# Substitutions in an antibody Fv directed at a Chamaesiphon DUF4926 protein

The binder covered a surface made mostly of β-strands, where acidic side chains lay beside aromatic and aliphatic ones, with loops at the margins. This surface belonged to a DUF4926 domain-containing protein from an unclassified Chamaesiphon. All structures and binding effects described here were computed, and none was measured.

Target sequence: MKNPELFDVIELLIDLPAHSLCAGDRGAICEEYGNSQYEVEFTNSDGESIALVALSIDSFVIVWRSASKTWVPIAEKIQAILSALPEDNLSKVFEFARSVHNERISA

Starting Fv: VH: EVQLVESGGGLMRPGGSLKLSCAASGFTINDYAMSWVRQTPEKRLEWVAYILRGKNNKYYADTEKGRFTISRDNAKNTLYLQLSSLKIEDTAMYYCVRQQRKGKLTYYWGQGTSVTVSS VL: DIKMTQSPSSMYASLGERVTFTCKASQDINDLLSWFQQRPGKSPKTLIYRATNLVDGVPSRFSGSGSGQDYSLTISSLEYEDMGVYFCLQSYAGPYTFGGGTKLELK

The two are predicted to dock like this:
Amino acid sequence: MKNPELFDVIELLIDLPAHSLCAGDRGAICEEYGNSQYEVEFTNSDGESIALVALSIDSFVIVWRSASKTWVPIAEKIQAILSALPEDNLSKVFEFARSVHNERISA
Amino acid sequence: EVQLVESGGGLMRPGGSLKLSCAASGFTINDYAMSWVRQTPEKRLEWVAYILRGKNNKYYADTEKGRFTISRDNAKNTLYLQLSSLKIEDTAMYYCVRQQRKGKLTYYWGQGTSVTVSS
Amino acid sequence: DIKMTQSPSSMYASLGERVTFTCKASQDINDLLSWFQQRPGKSPKTLIYRATNLVDGVPSRFSGSGSGQDYSLTISSLEYEDMGVYFCLQSYAGPYTFGGGTKLELK
């Protein structure tokens, strides 16, 4: 997976209750801090900054790339998430994916 | 050579307004996150305002928001801090600060400009 | 806001002495801590970034340690030029906050 770059949009994979943020919330990369940590700005619906937080690369997935101005394909996002999961979690994902596949065929 | 030169400080009455400037040379100001940090007479350091690199998003530490405004003029390579509704507790040395990039949490400080608010 | 508590607030020490300052954060800041030195009449300068990394040109007698909430700055053998005030700063979450400082004076 390509490293986050300035102004990339990310989506949280974890809750940040100290900042009233949840998994799925989106923010923008505004600085690289080293040790795979990135400063992320989160905004409210009015565009006002509500949190500025350093996040480990394991805490988010990139959803929009600023350099190319493109959305990240869903398959690439899924792969990024899977790359950090332990074997037990990967087994659960495989079982779910197989179930979805069987529903598609049966329909 | 990197330089940050602050100016515009002075003696003010409470309720007054003042605009501080920071002329940057040796680098492009828009390529760095820039801040104003103040040091009170008691020597406490306080982060006042932060402007994100490459865009106009701003972050203010002071809960008395709306009194201070950080801005930058890329054509003049200059950072500003507009101080309004000044209070005695705003008395401080005001520093222009550049955050280093590429994972170094280091800072380049100017020499400061002094603001005194006295009745 | 993350509170940074420095100890001691001031100290007297002799040339050649080993001195240690501490900085405690009100929450885990994931090593996103900088140490600054302010000599009398000068603006602050960074000594240490990301808790343990020495800035180029800073003498090797300075070192940083710690993790989580608890951090320390050590001067292995005090020199006359080391007098001044030392500050810590967290950059984990905005607003960024300084400790109250430790004033170091010669005996």

Heavy- and light-chain residues carry the prefixes H: and L:, and unprefixed residues belong to the target. Numbering is sequential along each chain. Each design was built on, and compared with, the best one so far, called the current lead.

1. Changing L:arginine 50 to glutamine and L:alanine 93 to valine was predicted to be severely damaging. In CDR-L2, L:Arg50 had hydrogen-bonded to the Tyr33 backbone and rested against Gly34, while L:Ala93 only grazed the target. The shorter glutamine may have lost that reach, but no reliable pose emerged to show it.

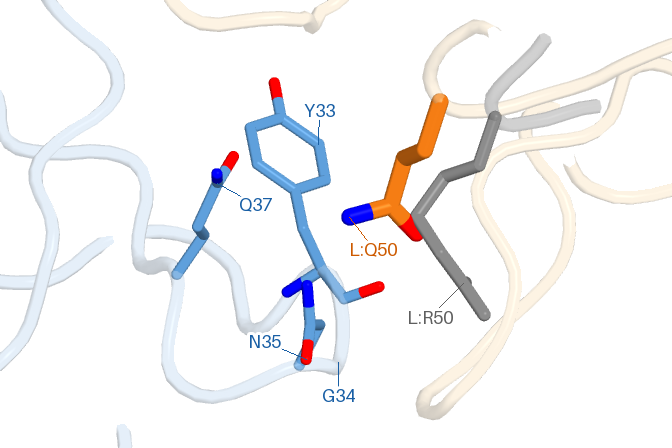
L:arginine 50 to glutamine near Tyr33 and Gly34, with the old side chain gray, the new one orange and target residues blue. Throughout, dashed lines are the polar contacts of just the one model drawn; the text follows the consensus of the predictions, so the two can differ.

2. With H:tyrosine 59 to phenylalanine and L:tyrosine 92 to alanine, the modelled interface improved. H:Phe59 in CDR-H2 gave up contact with Ser49 but stayed against Ala51 and Leu52, nonpolar partners that suit a plain aromatic ring. L:Ala92 in CDR-L3 kept the backbone hydrogen bond to Ala54, which required no ring. Either substitution could have supplied the gain, and both entered the current lead.

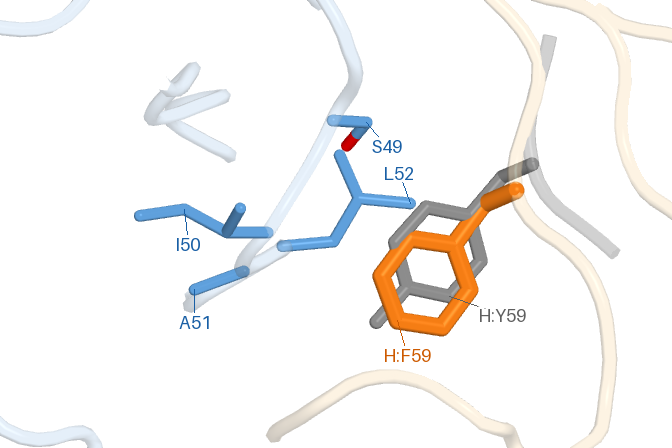
H:tyrosine 59 to phenylalanine beside Ser49, Ala51 and Leu52.

3. The design carrying L:leucine 32 to isoleucine and L:glycine 94 to leucine was predicted to bind far worse. L:Leu32 in CDR-L1 had packed against Tyr33 and Gln37, and L:Gly94 in CDR-L3 had paired its backbone with that of Leu52. Added bulk may have hindered this pairing, although the complex could not be modelled confidently.

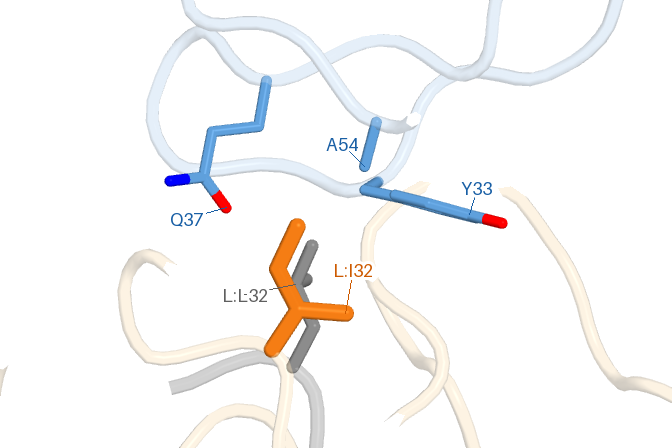
L:leucine 32 to isoleucine near Tyr33 and Gln37.

4. The modelled interface deteriorated sharply with H:phenylalanine 59 to tyrosine, L:leucine 32 to tyrosine and L:tyrosine 96 to phenylalanine. No dependable pose was found. The first substitution merely restored a starting residue, but the second enlarged a packing side chain and the third removed the CDR-L3 hydroxyl that had hydrogen-bonded to Tyr33 and Glu39.

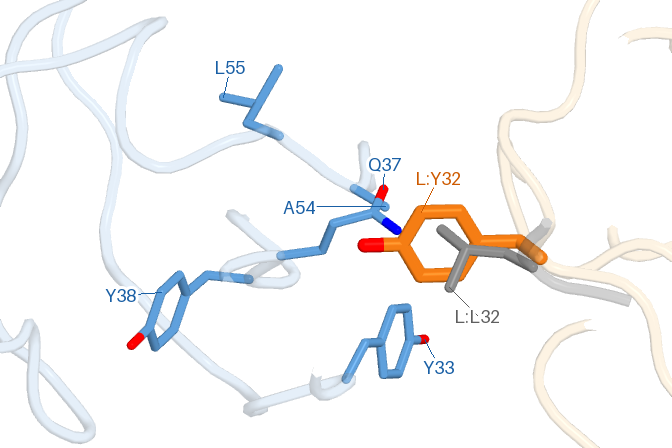
L:leucine 32 to tyrosine, overlaid on the earlier pose near Tyr33, Gln37 and Ala54.

5. Together, H:lysine 58 to glutamine, H:glycine 103 to arginine and L:arginine 50 to histidine were predicted to be highly damaging. H:Lys58 had only brushed Ser49, whereas H:Gly103 in CDR-H3 had formed a backbone hydrogen bond with Glu32. Crowding there, or loss of the L:Arg50 bond to Tyr33, might explain why the placement became uncertain.

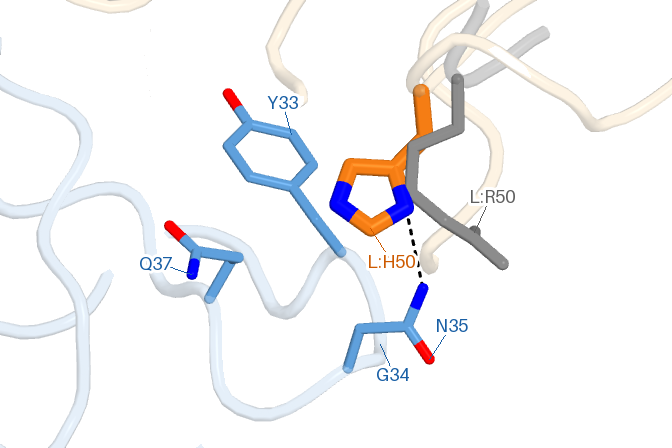
L:arginine 50 to histidine near Tyr33, Gly34 and Asn35.

6. Substituting H:tyrosine 50 to phenylalanine and L:leucine 32 to tyrosine gave much worse predicted binding. H:Tyr50 in CDR-H2 had packed against Leu52 and hydrogen-bonded to Glu39, a bond that phenylalanine's ring cannot make. As in design 4, no credible pose remained, and the loss of a Glu39 partner could not be separated from the larger L:Tyr32.

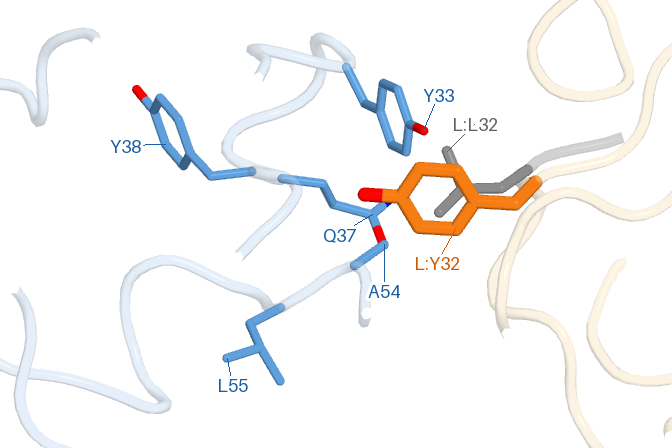
L:leucine 32 to tyrosine, superimposed on the earlier pose beside Tyr33, Gln37 and Tyr38.

7. A large predicted loss followed H:lysine 102 to valine, L:leucine 32 to glutamate and L:glycine 94 to asparagine. H:Lys102 in CDR-H3 had lain loosely by Glu31 and Glu32. Removing a positive charge and adding a negative one plausibly disfavored this acidic surface, though no trustworthy pose was available to check.

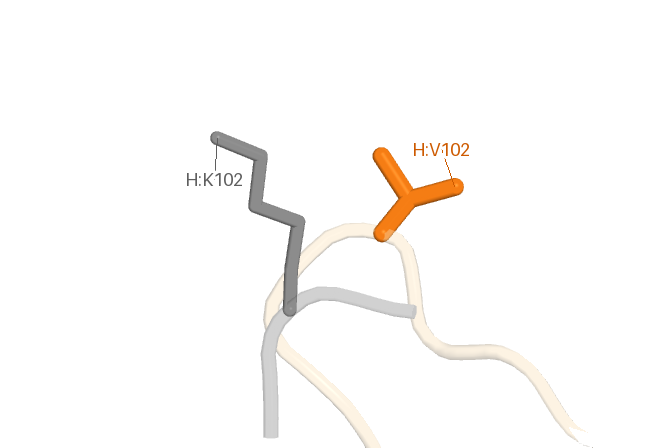
H:lysine 102 to valine on the earlier pose, with no target residue close enough to draw.

8. The combination of H:leucine 52 to isoleucine, H:glutamine 99 to asparagine and H:glutamine 100 to glycine was predicted to be advantageous. H:Ile52 in CDR-H2 packed against Cys30 and Glu41, as leucine had. In CDR-H3, H:Asn99 lost a faint contact with Glu31 and Tyr33, while H:Gly100 now grazed Glu31. Elsewhere, the H:Lys102 backbone gained a hydrogen bond to Glu31, and L:Asn30 gained hydrogen bonding and packing with Gln37. The smaller residues may have let CDR-H3 settle, but no substitution was isolated. All three were carried forward.

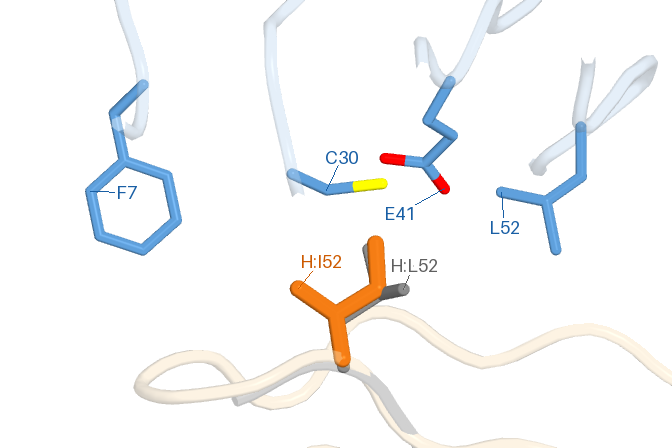
H:leucine 52 to isoleucine near Cys30 and Glu41.

9. With H:leucine 105 to serine and L:alanine 93 to histidine, the Fv was predicted to bind worse. L:His93 in CDR-L3 packed against and hydrogen-bonded to His19, which alanine had only skimmed. However, the small, polar H:Ser105 in CDR-H3 lost leucine's packing against Tyr33, and the hydrogen bonds from H:Tyr50 to Glu39 and H:Lys102 to Glu31 disappeared. The new loop contact apparently did not offset these losses.

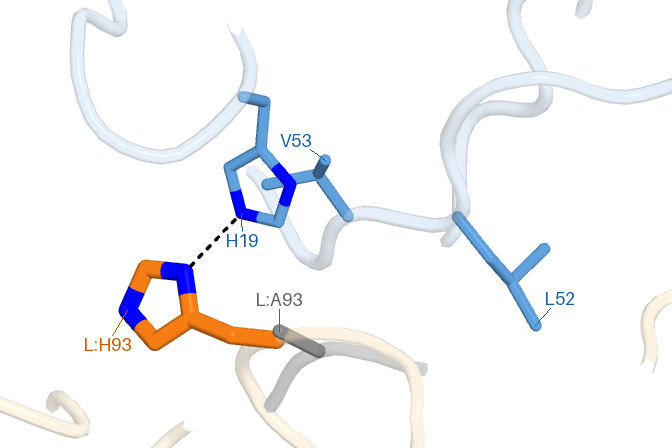
L:alanine 93 to histidine near His19, Leu52 and Val53.

10. Changing H:lysine 102 to methionine and L:glycine 94 to arginine made the modelled interface deteriorate greatly. L:Arg94 kept the backbone bond to Leu52 and formed a salt bridge with Glu39, while H:Lys55 formed one with Glu41. Yet L:Tyr96 lost its bond to Glu39, H:Met102 lacked the backbone bond to Glu31, and packing against Ala51 and Gln37 diminished. The arginine may have displaced an existing Glu39 partner.

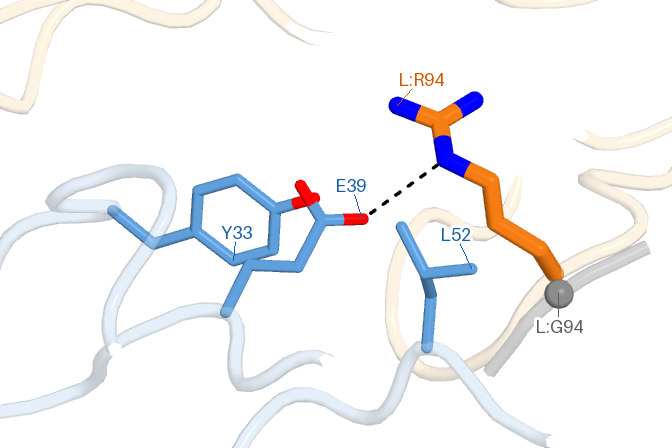
L:glycine 94 to arginine near Tyr33, Glu39 and Leu52.

11. Predicted binding was far worse with H:phenylalanine 59 to tryptophan, H:lysine 102 to arginine and L:leucine 32 to isoleucine. The larger H:Trp59 touched Ala51 but no longer Leu52. H:Arg102 kept the charge but lost the backbone bond to Glu31, suggesting that charge alone was insufficient. L:Ile32 preserved leucine's contacts, and the L:Ser91 backbone gained a bond to Tyr33, while L:Asn30 stopped packing against Gln37.

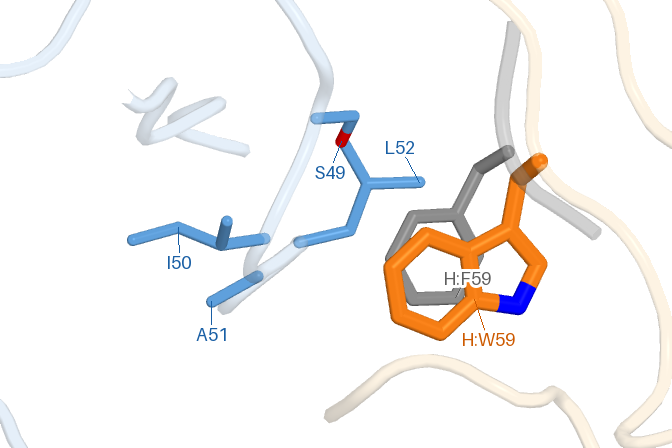
H:phenylalanine 59 to tryptophan beside Ala51 and Leu52.

12. The substitutions H:lysine 55 to histidine, H:phenylalanine 59 to glutamine and H:lysine 102 to arginine were predicted to be very damaging. H:Lys55 in CDR-H2 had lain against Phe7, and H:Phe59 against Ala51 and Leu52. More polar or shorter replacements may have covered these hydrophobic residues poorly, but the pose was too uncertain to tell.

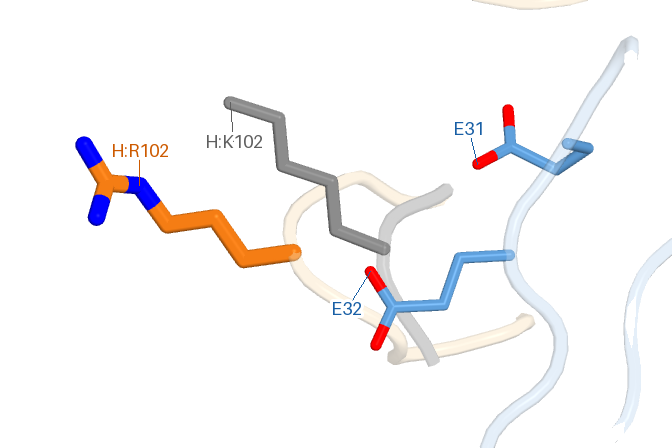
H:lysine 102 to arginine, overlaid on the earlier pose near Glu31 and Glu32.

13. After H:asparagine 57 to histidine and L:leucine 32 to threonine, the modelled interface deteriorated severely. H:Asn57 in CDR-H2 had hydrogen-bonded to Glu41. Histidine places its donors differently, and threonine offers Tyr33 less nonpolar surface, so either might account for the lack of a convincing pose.

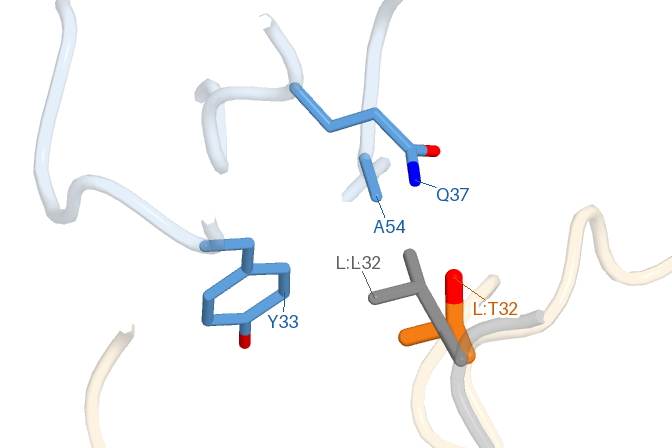
L:leucine 32 to threonine, placed on the earlier pose near Tyr33 and Gln37.

14. A design with H:arginine 53 to phenylalanine, H:asparagine 57 to lysine and H:lysine 102 to valine was predicted to bind much worse. H:Arg53 in CDR-H2 had packed against Leu6 and formed a salt bridge with Glu31, which phenylalanine cannot do. Lysine might have paired with Glu41, but no reliable pose supported that possibility.

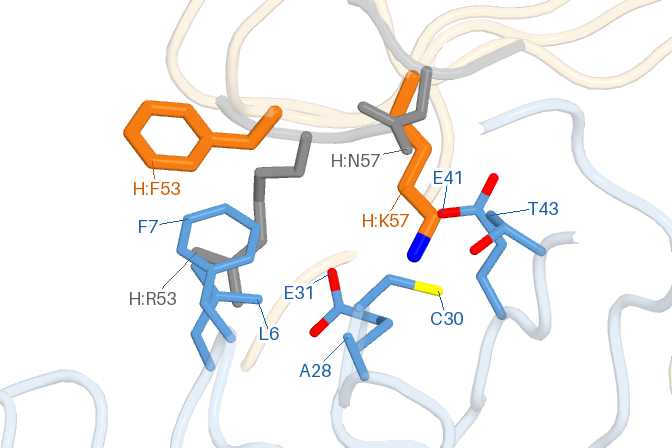
H:arginine 53 to phenylalanine and H:asparagine 57 to lysine, overlaid on the earlier pose near Leu6, Glu31 and Glu41.

15. Introducing H:lysine 102 to asparagine and L:tyrosine 96 to asparagine was predicted to be strongly damaging. L:Tyr96 had hydrogen-bonded to Tyr33 and Glu39 while packing against Leu52. Asparagine was probably too short to do the same, although the uncertain pose and the accompanying loss of lysine left the cause open.

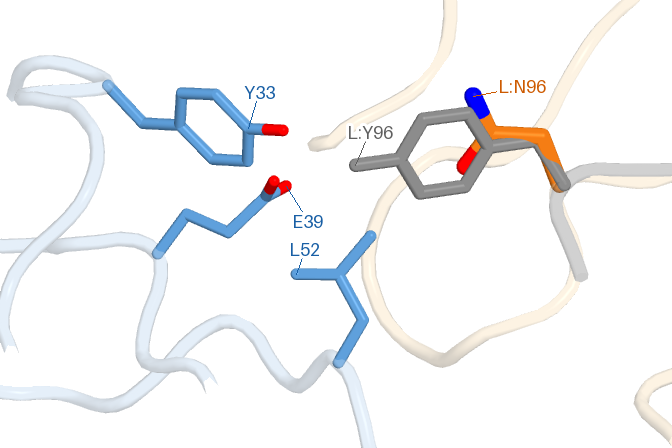
L:tyrosine 96 to asparagine, set on the earlier pose near Tyr33, Glu39 and Leu52.

16. With H:phenylalanine 59 to tyrosine and H:lysine 102 to glycine, predicted binding fell steeply. The Fv could no longer be placed confidently. Since H:Tyr59 had been accommodated in the starting complex, suspicion fell more on glycine, which removed a positive charge and may have loosened the backbone that bonded to Glu31.

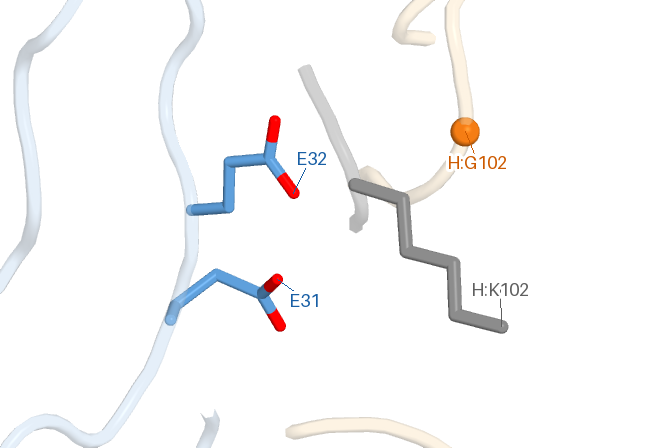
H:lysine 102 to glycine, superimposed on the earlier pose near Glu31 and Glu32.

17. The modelled interface deteriorated drastically with L:asparagine 30 to aspartate and L:glycine 94 to proline. L:Asn30 in CDR-L1 had hydrogen-bonded to Gln37 through both backbone and side chain. Aspartate lacks the side-chain donor, and proline lacks a backbone NH and might have disturbed the pairing with Leu52. Without a dependable pose, both explanations remained inferences.

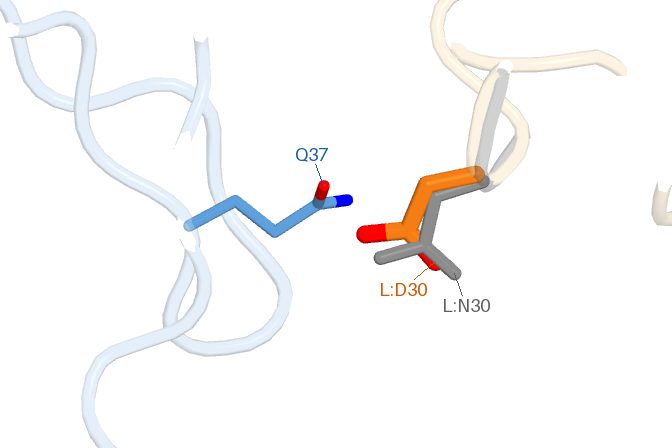
L:asparagine 30 to aspartate, overlaid on the earlier pose beside Gln37.

Design 8 was the best overall. It carried H:Ile52, H:Phe59, H:Asn99, H:Gly100 and L:Ala92, and was predicted to bind far better than the starting Fv, with moderate confidence in the modelled interface.

Final Fv: VH: EVQLVESGGGLMRPGGSLKLSCAASGFTINDYAMSWVRQTPEKRLEWVAYIIRGKNNKFYADTEKGRFTISRDNAKNTLYLQLSSLKIEDTAMYYCVRNGRKGKLTYYWGQGTSVTVSS VL: DIKMTQSPSSMYASLGERVTFTCKASQDINDLLSWFQQRPGKSPKTLIYRATNLVDGVPSRFSGSGSGQDYSLTISSLEYEDMGVYFCLQSAAGPYTFGGGTKLELK

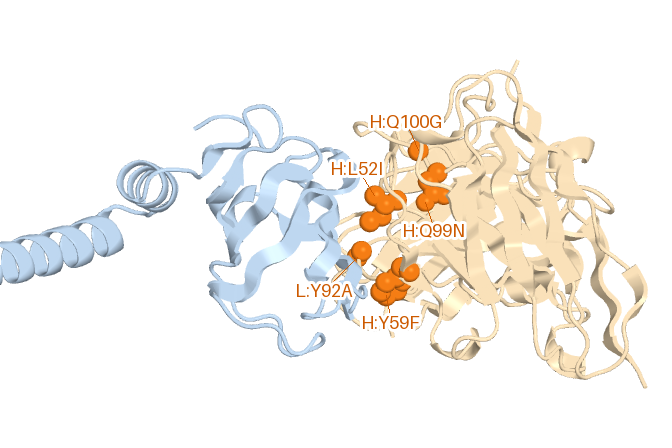
The final complex, with the target pale blue, the binder pale orange and side chains that differ from the start as orange spheres.

The predictions favored a binder that met the target's glutamates with well-placed partners: H:Tyr50 and L:Tyr96 hydroxyls for Glu39, the H:Asn57 amide for Glu41, and the H:Arg53 charge and H:Lys102 backbone for Glu31. They favored nonpolar packing by H:Phe59 on Ala51 and Leu52, H:Ile52 on Cys30, and H:Leu105 and L:Leu32 on Tyr33. L:Asn30 served Gln37, and long basic side chains reached Phe7 (H:Lys55) and the Tyr33 backbone (L:Arg50). Small residues at H:103, L:92 and L:94 sufficed for backbone bonds with Glu32, Ala54 and Leu52.

The predictions disfavored designs that replaced H:Lys102, L:Leu32 or the contacting glycines, stripped the hydroxyls facing Glu39, or gained new contacts at the expense of established ones. Because substitutions always came in groups, these preferences were firmer for the combinations than for any single position.